Researcher: The target is a peptidoglycan-binding domain-containing protein from Bacillaceae, possibly just one domain of it, and the binder is a 75-residue minibinder.

Target sequence: MPNGILRNGSRGDGVKQLHRVLNAVYFKCGAVDGILGPKTVDAIRRFQMVYLPYEVDGVYGPNTRKKLQAVLKSKGY

Starting binder: SNKEDAQVMKMIQELNPDGEDSPEEILEKAAEAMAKLEDKMDAGDASAAVRKRWKKYYRFMERVVQIMNKVKAAQ

Structure prediction before any mutation:
């Protein structure tokens, strides 16, 4: 799981890892291109709407990382 | 708009026909429906109807979350 804060405009290997994780938990964000754009923001927001409904901001931060980890574990990853 | 509100109410009834699901359960069902639409788009069914339905679920989820946040703020 990538560390730090990832938001609209973030790039790199951390974003690629986030794309793979979001696609794996069925909040698909498209190609794993390492660019956090509007599709990825929408995927983060949809994940947050289900699992963090009081913290929906489209930003991958510590609480979203922890919740993604928990969801991955519950699905056997 | 009145059409968007009517669509939200229709989707609530489709996803929660017994009226017993929590807002969280309704959101999970909507996300599952969106995942199925995304599978159709990945398989090459990217028709305008599929994209429109996907957007309706997205707006629906936003509205449910808005309601949940308003209720929490009133507590």
């Amino acid at each position: 799981m990538p560390n730090g804060i990832l938001r609209n405009g973030s790039r790199g290997d951390g974003v690629k890892q986030l794309h793979r994780v979001l696609n794996a938990v069925y909040f698909k964000c498209g190609a794993v291109d390492g660019i956090l754009g509007p599709k990825t923001v929408d995927a983060i927001r949809r994940f947050q709407m289900v699992y963090l409904p009081y913290e929906v901001d489209g930003v991958y931060g510590p609480n979203t990382r922890k919740k993604l980890q928990a969801v991955l574990k519950s699905k056997g990853y | 708009s009145n059409k968007e509100d009517a669509q939200v109410m229709k989707m609530i009834q489709e996803l929660n026909p017994d009226g017993e699901d929590s807002p969280e359960e309704i959101l999970e069902k909507a996300a599952e429906a969106m995942a199925k639409l995304e599978d159709k788009m990945d398989a090459g069914d990217a028709s305008a109807a599929v994209r429109k339905r996907w957007k309706k679920y997205y707006r629906f989820m936003e509205r449910v979350v808005q309601i949940m946040n308003k209720v929490k703020a009133a507590q």

Where do they meet?

Modeller: Every structure and outcome here is a computed prediction, with no experiment behind it. Binder helices 2 and 3 cover a site with a largely nonpolar part, target F27, M49, V50, P53 and Y54, and a charged part, target K28, D42, R45 and R46.

Researcher: How do the binder mutations E24→D and E38→S change binding?

Modeller: They sharply erode predicted binding. Binder E24 has no steady contact, but E38, on helix 2, forms a salt bridge with target R46 that neutral serine cannot make. That loss may contribute, though the variant has no reliable pose to inspect.

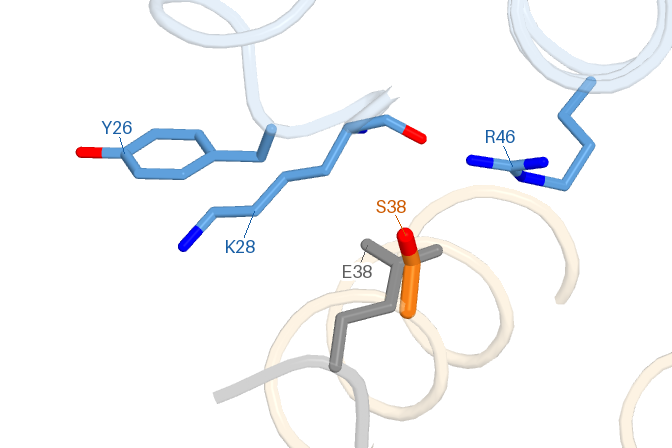
E38→S overlaid on the earlier pose, with the old side chain gray, the new one orange, and target Y26, K28 and R46 blue. Here and below, any dashes link polar atoms that lie close in one sampled model; the text goes by what most predictions agree on, which may be fewer bonds.

Researcher: How would L27→Y, E28→R and E62→Q change engagement?

Modeller: They greatly weaken modelled engagement, leaving the placement uncertain. In the starting binder, L27 rests on target V50, E28 grazes V50 and Y51, and E62 pairs with target R45. Added bulk, a reversed charge or the lost pairing could each matter.

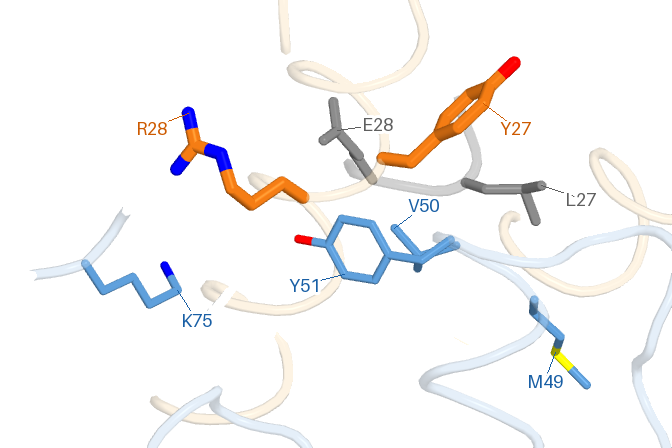
L27→Y and E28→R with target M49, V50, Y51 and K75.

Researcher: Do E38→I and M68→W leave the target more firmly bound?

Modeller: No, less firmly, by prediction. Isoleucine cannot keep the salt bridge to target R46, and tryptophan may be too bulky where flexible binder M68, on helix 3, meets target P53 and Y54. No dependable pose confirms either idea.

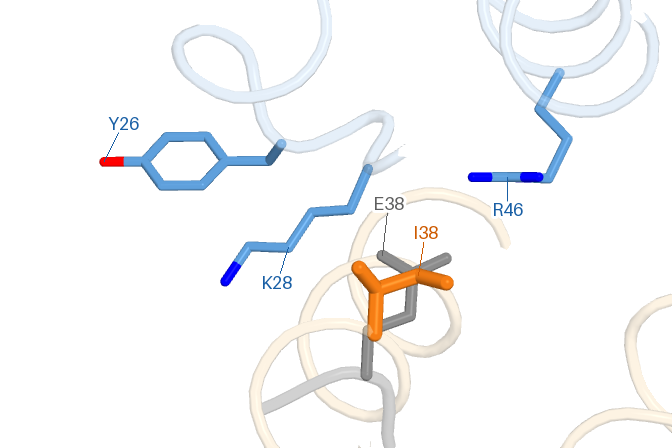
E38→I overlaid on the earlier pose, with target Y26, K28 and R46.

Researcher: Is binding worse or better with L27→Y and E38→K?

Modeller: Far worse in the prediction, with no settled arrangement. Lysine puts a positive charge where the binder paired with positive target R46, and tyrosine may crowd target V50.

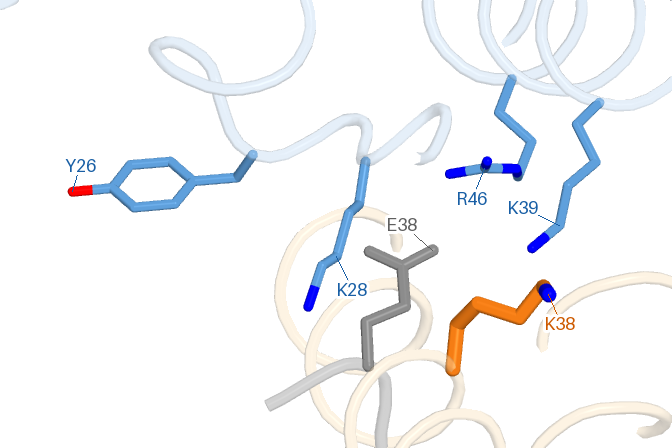
E38→K with target Y26, K28, K39 and R46.

Researcher: Is the variant with E28→Y, D42→R and M61→I a poorer binder than the start?

Modeller: Yes, it is predicted to be much poorer. Binder D42 pairs with target K28, which arginine would be expected to repel, and binder M61 lies against target M49. The new contacts are uncertain, so the blame cannot be divided.

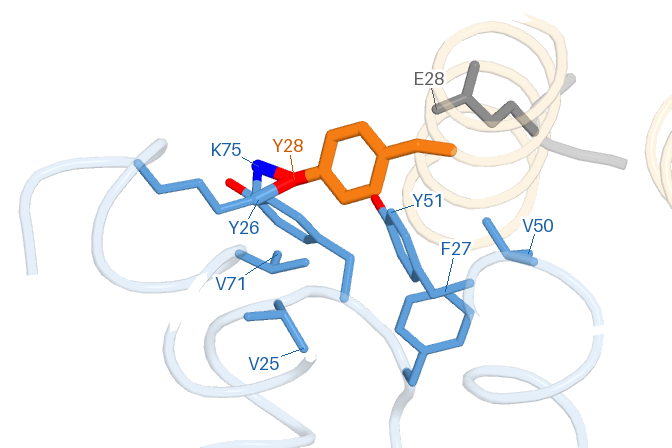
E28→Y with target V25, Y26, F27, V50, Y51 and K75.

Researcher: What do L27→Y, E38→D and M68→I do to binding?

Modeller: They erode computed binding severely, and no clear pose emerges. Aspartate keeps the charge but may fall short of target R46. The other mutations reshape the side chains that meet target V50, P53 and Y54, so reach is only one possible cause.

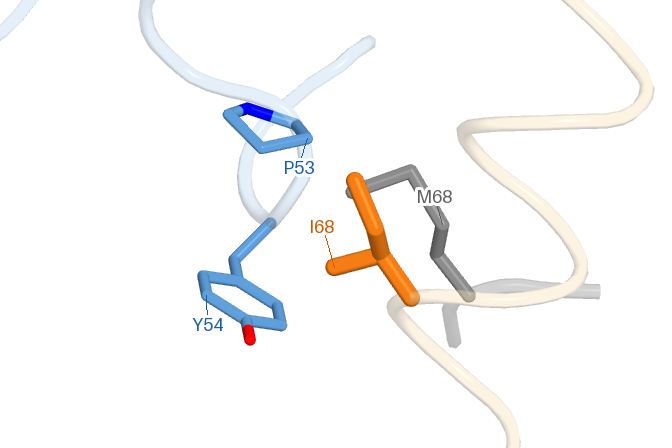
M68→I with target P53 and Y54.

Researcher: How would M61→V and K72→V affect engagement?

Modeller: Predicted engagement is far weaker. Binder M61 contacts target M49, and binder K72 lies against target Y54. Short, branched valines may not span those gaps and generally suit helices less well, though there is no trustworthy pose to check.

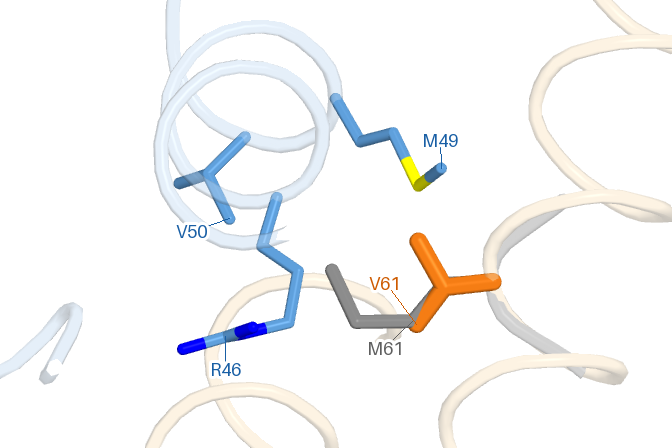
M61→V overlaid on the earlier pose, with target R46, M49 and V50.

Researcher: Is the target held more firmly with L27→V, E28→D and N69→M?

Modeller: No, the expected hold is much looser and the pose unresolved. Binder N69 hydrogen-bonds to the backbone of target P53, a role methionine's side chain cannot fill. The other mutations shorten side chains beside target V50.

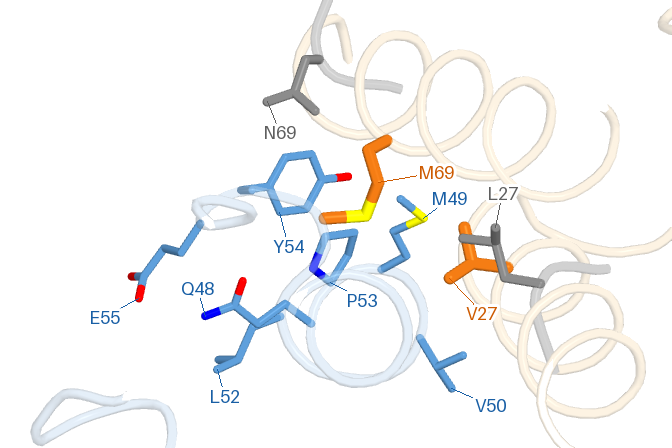
N69→M and L27→V overlaid on the earlier pose, with target residues including M49, V50, P53 and Y54.

Researcher: Is binding worse or better with E24→V and E32→Y?

Modeller: Better, as modelled, and this variant replaces the start as the current lead. Neither helix 2 glutamate had a steady contact. Now binder Y32 rests against target Y26, and V24 brushes target V50. Binder E28 also gains packing and a hydrogen bond with target Y51, while binder W54 eases off target R46. Extra nonpolar contact plausibly helps, but neither mutation can be credited alone.

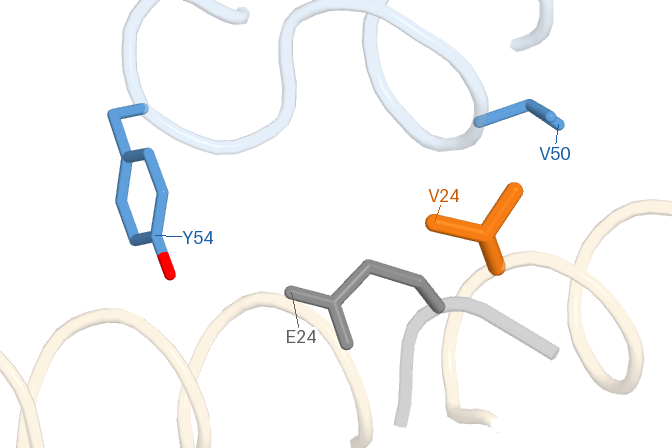
E24→V with target V50 and Y54.

Researcher: Does adding V24→L and E28→W make a poorer binder?

Modeller: No, a roughly equivalent one by prediction, so the current lead stays. L24 reaches target P53, while W28 keeps target V50 but gives up Y51. Elsewhere the binder gains contacts with target Y26 and K28 and loses others with V50 and P53. These trades may cancel.

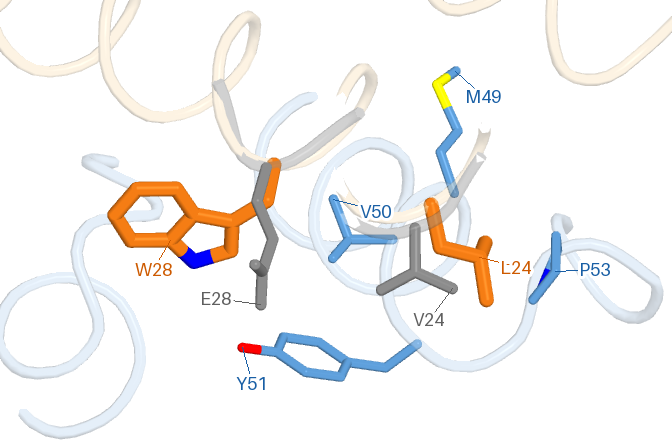
E28→W and V24→L with target M49, V50, Y51 and P53.

Researcher: How do A31→T and W54→N change binding?

Modeller: They erode predicted binding heavily, leaving no convincing pose. Binder A31 sits against target F27, where threonine may not fit. Binder W54 only skims target R46, so its contacts explain little.

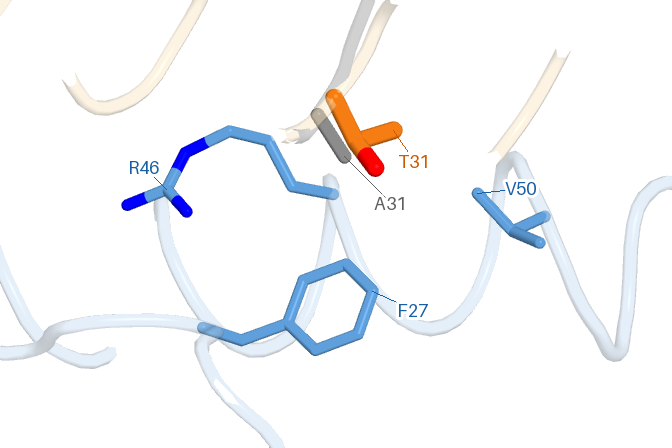
A31→T with target F27, R46 and V50.

Researcher: What happens to engagement with V24→E and N69→H?

Modeller: Modelled engagement weakens greatly. The original glutamate returns near nonpolar target V50, and histidine replaces the asparagine bonded to target P53. Without a reliable pose, the cause remains open.

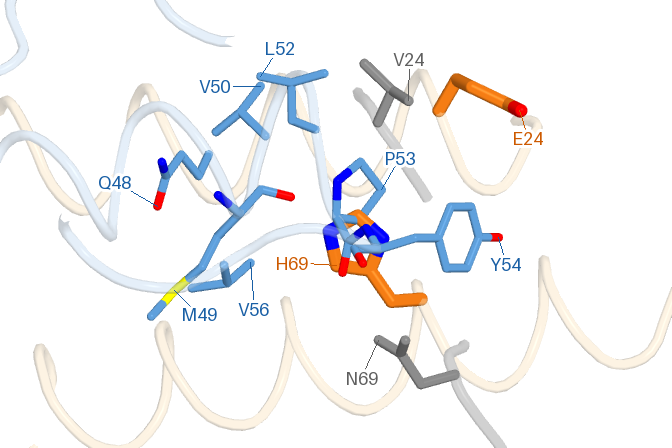
N69→H and V24→E overlaid on the earlier pose, with target residues including V50, P53 and Y54.

Researcher: Do Q13→K and M34→Y hold the target more firmly than the current lead does?

Modeller: Yes, more firmly in the prediction, and both are carried forward. Binder position 13, on helix 1, has no steady contact either way. Y34 lies against target R46 as methionine did, and binder M61 shifts from target M49 to R46. An aromatic ring can interact favorably with arginine's flat, charged end, which may explain the gain, though Y34 is not tested alone.

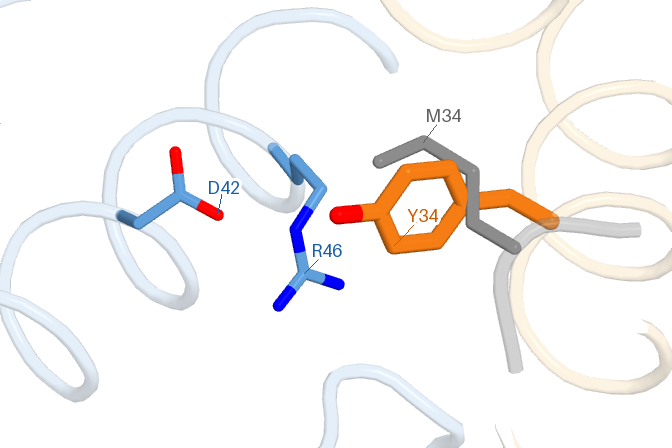
M34→Y with target D42 and R46.

Researcher: Is binding worse or better with Y58→H and V65→S?

Modeller: Neither; computed binding is about the same, and the mutations are not kept. Binder Y58 contacts target R46 and M49, whereas H58 keeps R46 and hydrogen-bonds to target D42. S65 still touches target M49 and P53. Binder M61 regains target M49 while binder M68 loses target Y54, apparently an even exchange.

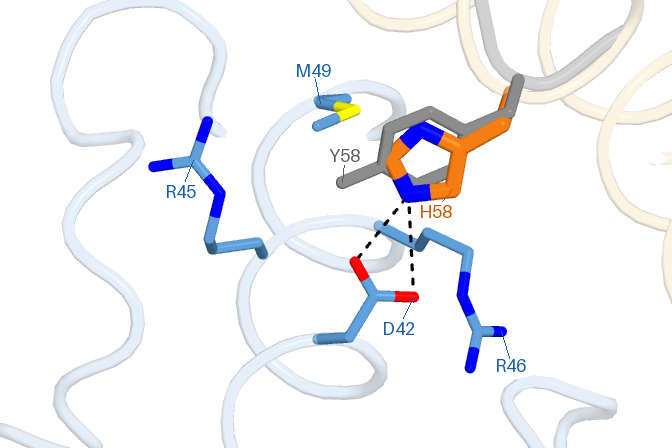
Y58→H with target D42, R45, R46 and M49.

Researcher: Is the variant with E62→K and N69→H a poorer binder?

Modeller: No, it is predicted to be about equivalent, so the current lead stands. H69 preserves the backbone bond to target P53 and the contact with Y54. K62 loses the salt bridge to target R45, while binder Y32 gains a hydrogen bond to target K75. That bridge seems dispensable here, and histidine's tolerance hints that the earlier drop with V24→E was not due to N69→H alone.

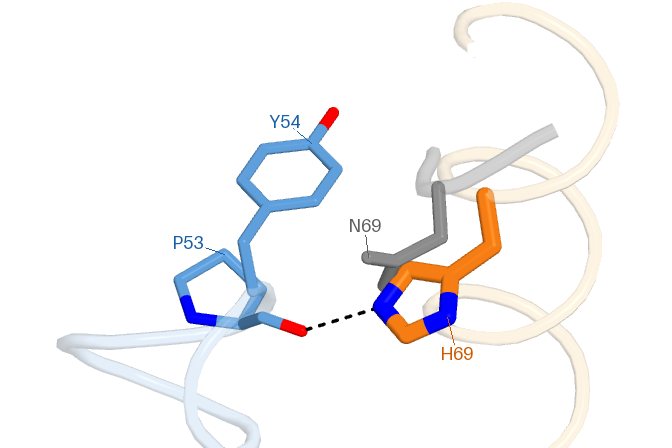
N69→H with target P53 and Y54.

Researcher: How do V65→L and N69→R alter binding?

Modeller: They strongly erode predicted binding. Both side chains keep their predecessors' contacts, and L65 adds target V56. The only loss is binder E62's packing against target M49, so the contacts do not explain a drop this large.

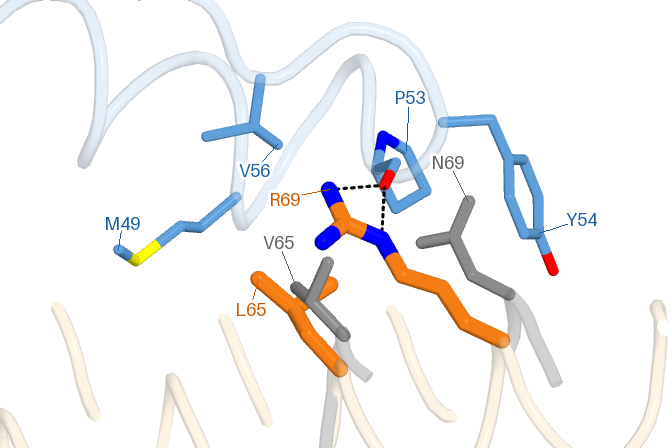
V65→L and N69→R with target M49, P53, Y54 and V56.

Researcher: How would Q7→R, K56→Q and Y58→K change engagement?

Modeller: They strengthen modelled engagement, and this variant becomes the current lead. Binder positions 7 and 56 make no steady contact before or after. K58 trades tyrosine's packing against target R46 and M49 for a salt bridge with target D42. That charge pairing is a plausible reason, although the three mutations come together.

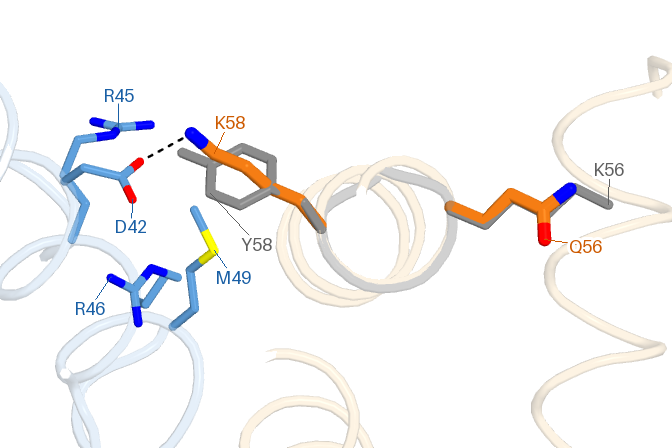
Y58→K and K56→Q with target D42, R45, R46 and M49.

Researcher: Do L27→I and N69→Y leave the target more firmly bound?

Modeller: No, far less firmly, by prediction. I27 still meets target V50, but Y69 loses the backbone bond to target P53 and only grazes Y54. That looks the likelier cause, and added packing between binder D39 and target K28 does not make up for it.

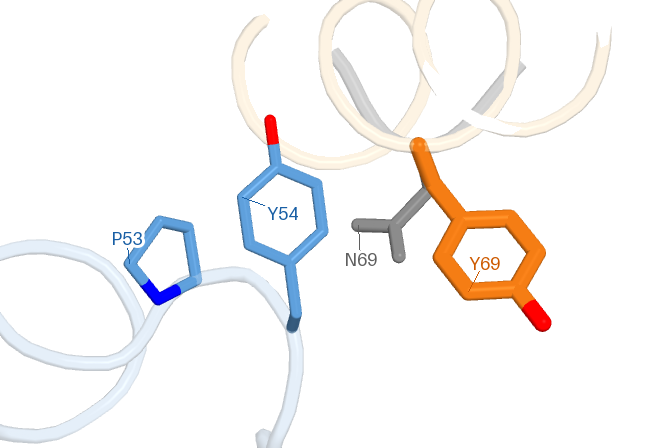
N69→Y with target P53 and Y54.

Researcher: Which design is best overall?

Modeller: The one carrying Q7→R, Q13→K, E24→V, E32→Y, M34→Y, K56→Q and Y58→K. It is predicted to bind far better than the start, with a confidently modelled interface.

Final binder: SNKEDARVMKMIKELNPDGEDSPVEILEKAAYAYAKLEDKMDAGDASAAVRKRWKQYKRFMERVVQIMNKVKAAQ

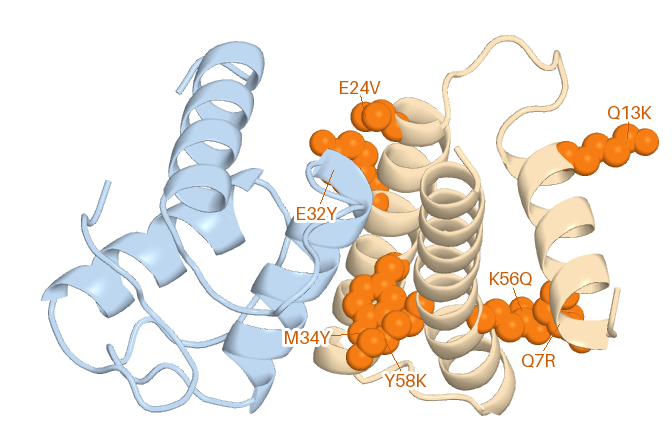
The whole final complex, with the target pale blue, the binder pale orange and the side chains that differ from the start as orange spheres.

Researcher: What does this target want from a binder?

Modeller: On binder helix 2, the predictions favor nonpolar V24, L27 and small A31 against target Y51, V50 and F27, respectively, and tyrosines at 32 and 34 against target Y26 and R46. Complementary charges accompany that packing: binder E28 with target K75, binder D39 with target K28 and, on helix 3, binder K58 with target D42.

Further along helix 3, they favor binder M61 against target R46, with binder E62, V65, M68 and K72 laying their carbon chains over target M49, P53 and Y54. Binder position 69 suits a compact hydrogen-bond donor to the backbone of target P53: asparagine or, in one setting, histidine.

They disfavor variants that replace binder L27 or E38, enlarge A31, put branched residues at 61, or put methionine, arginine or tyrosine at 69. Each of those mutations comes with others, and E38 has no steady contact in the final interface, so these are cautions rather than isolated effects.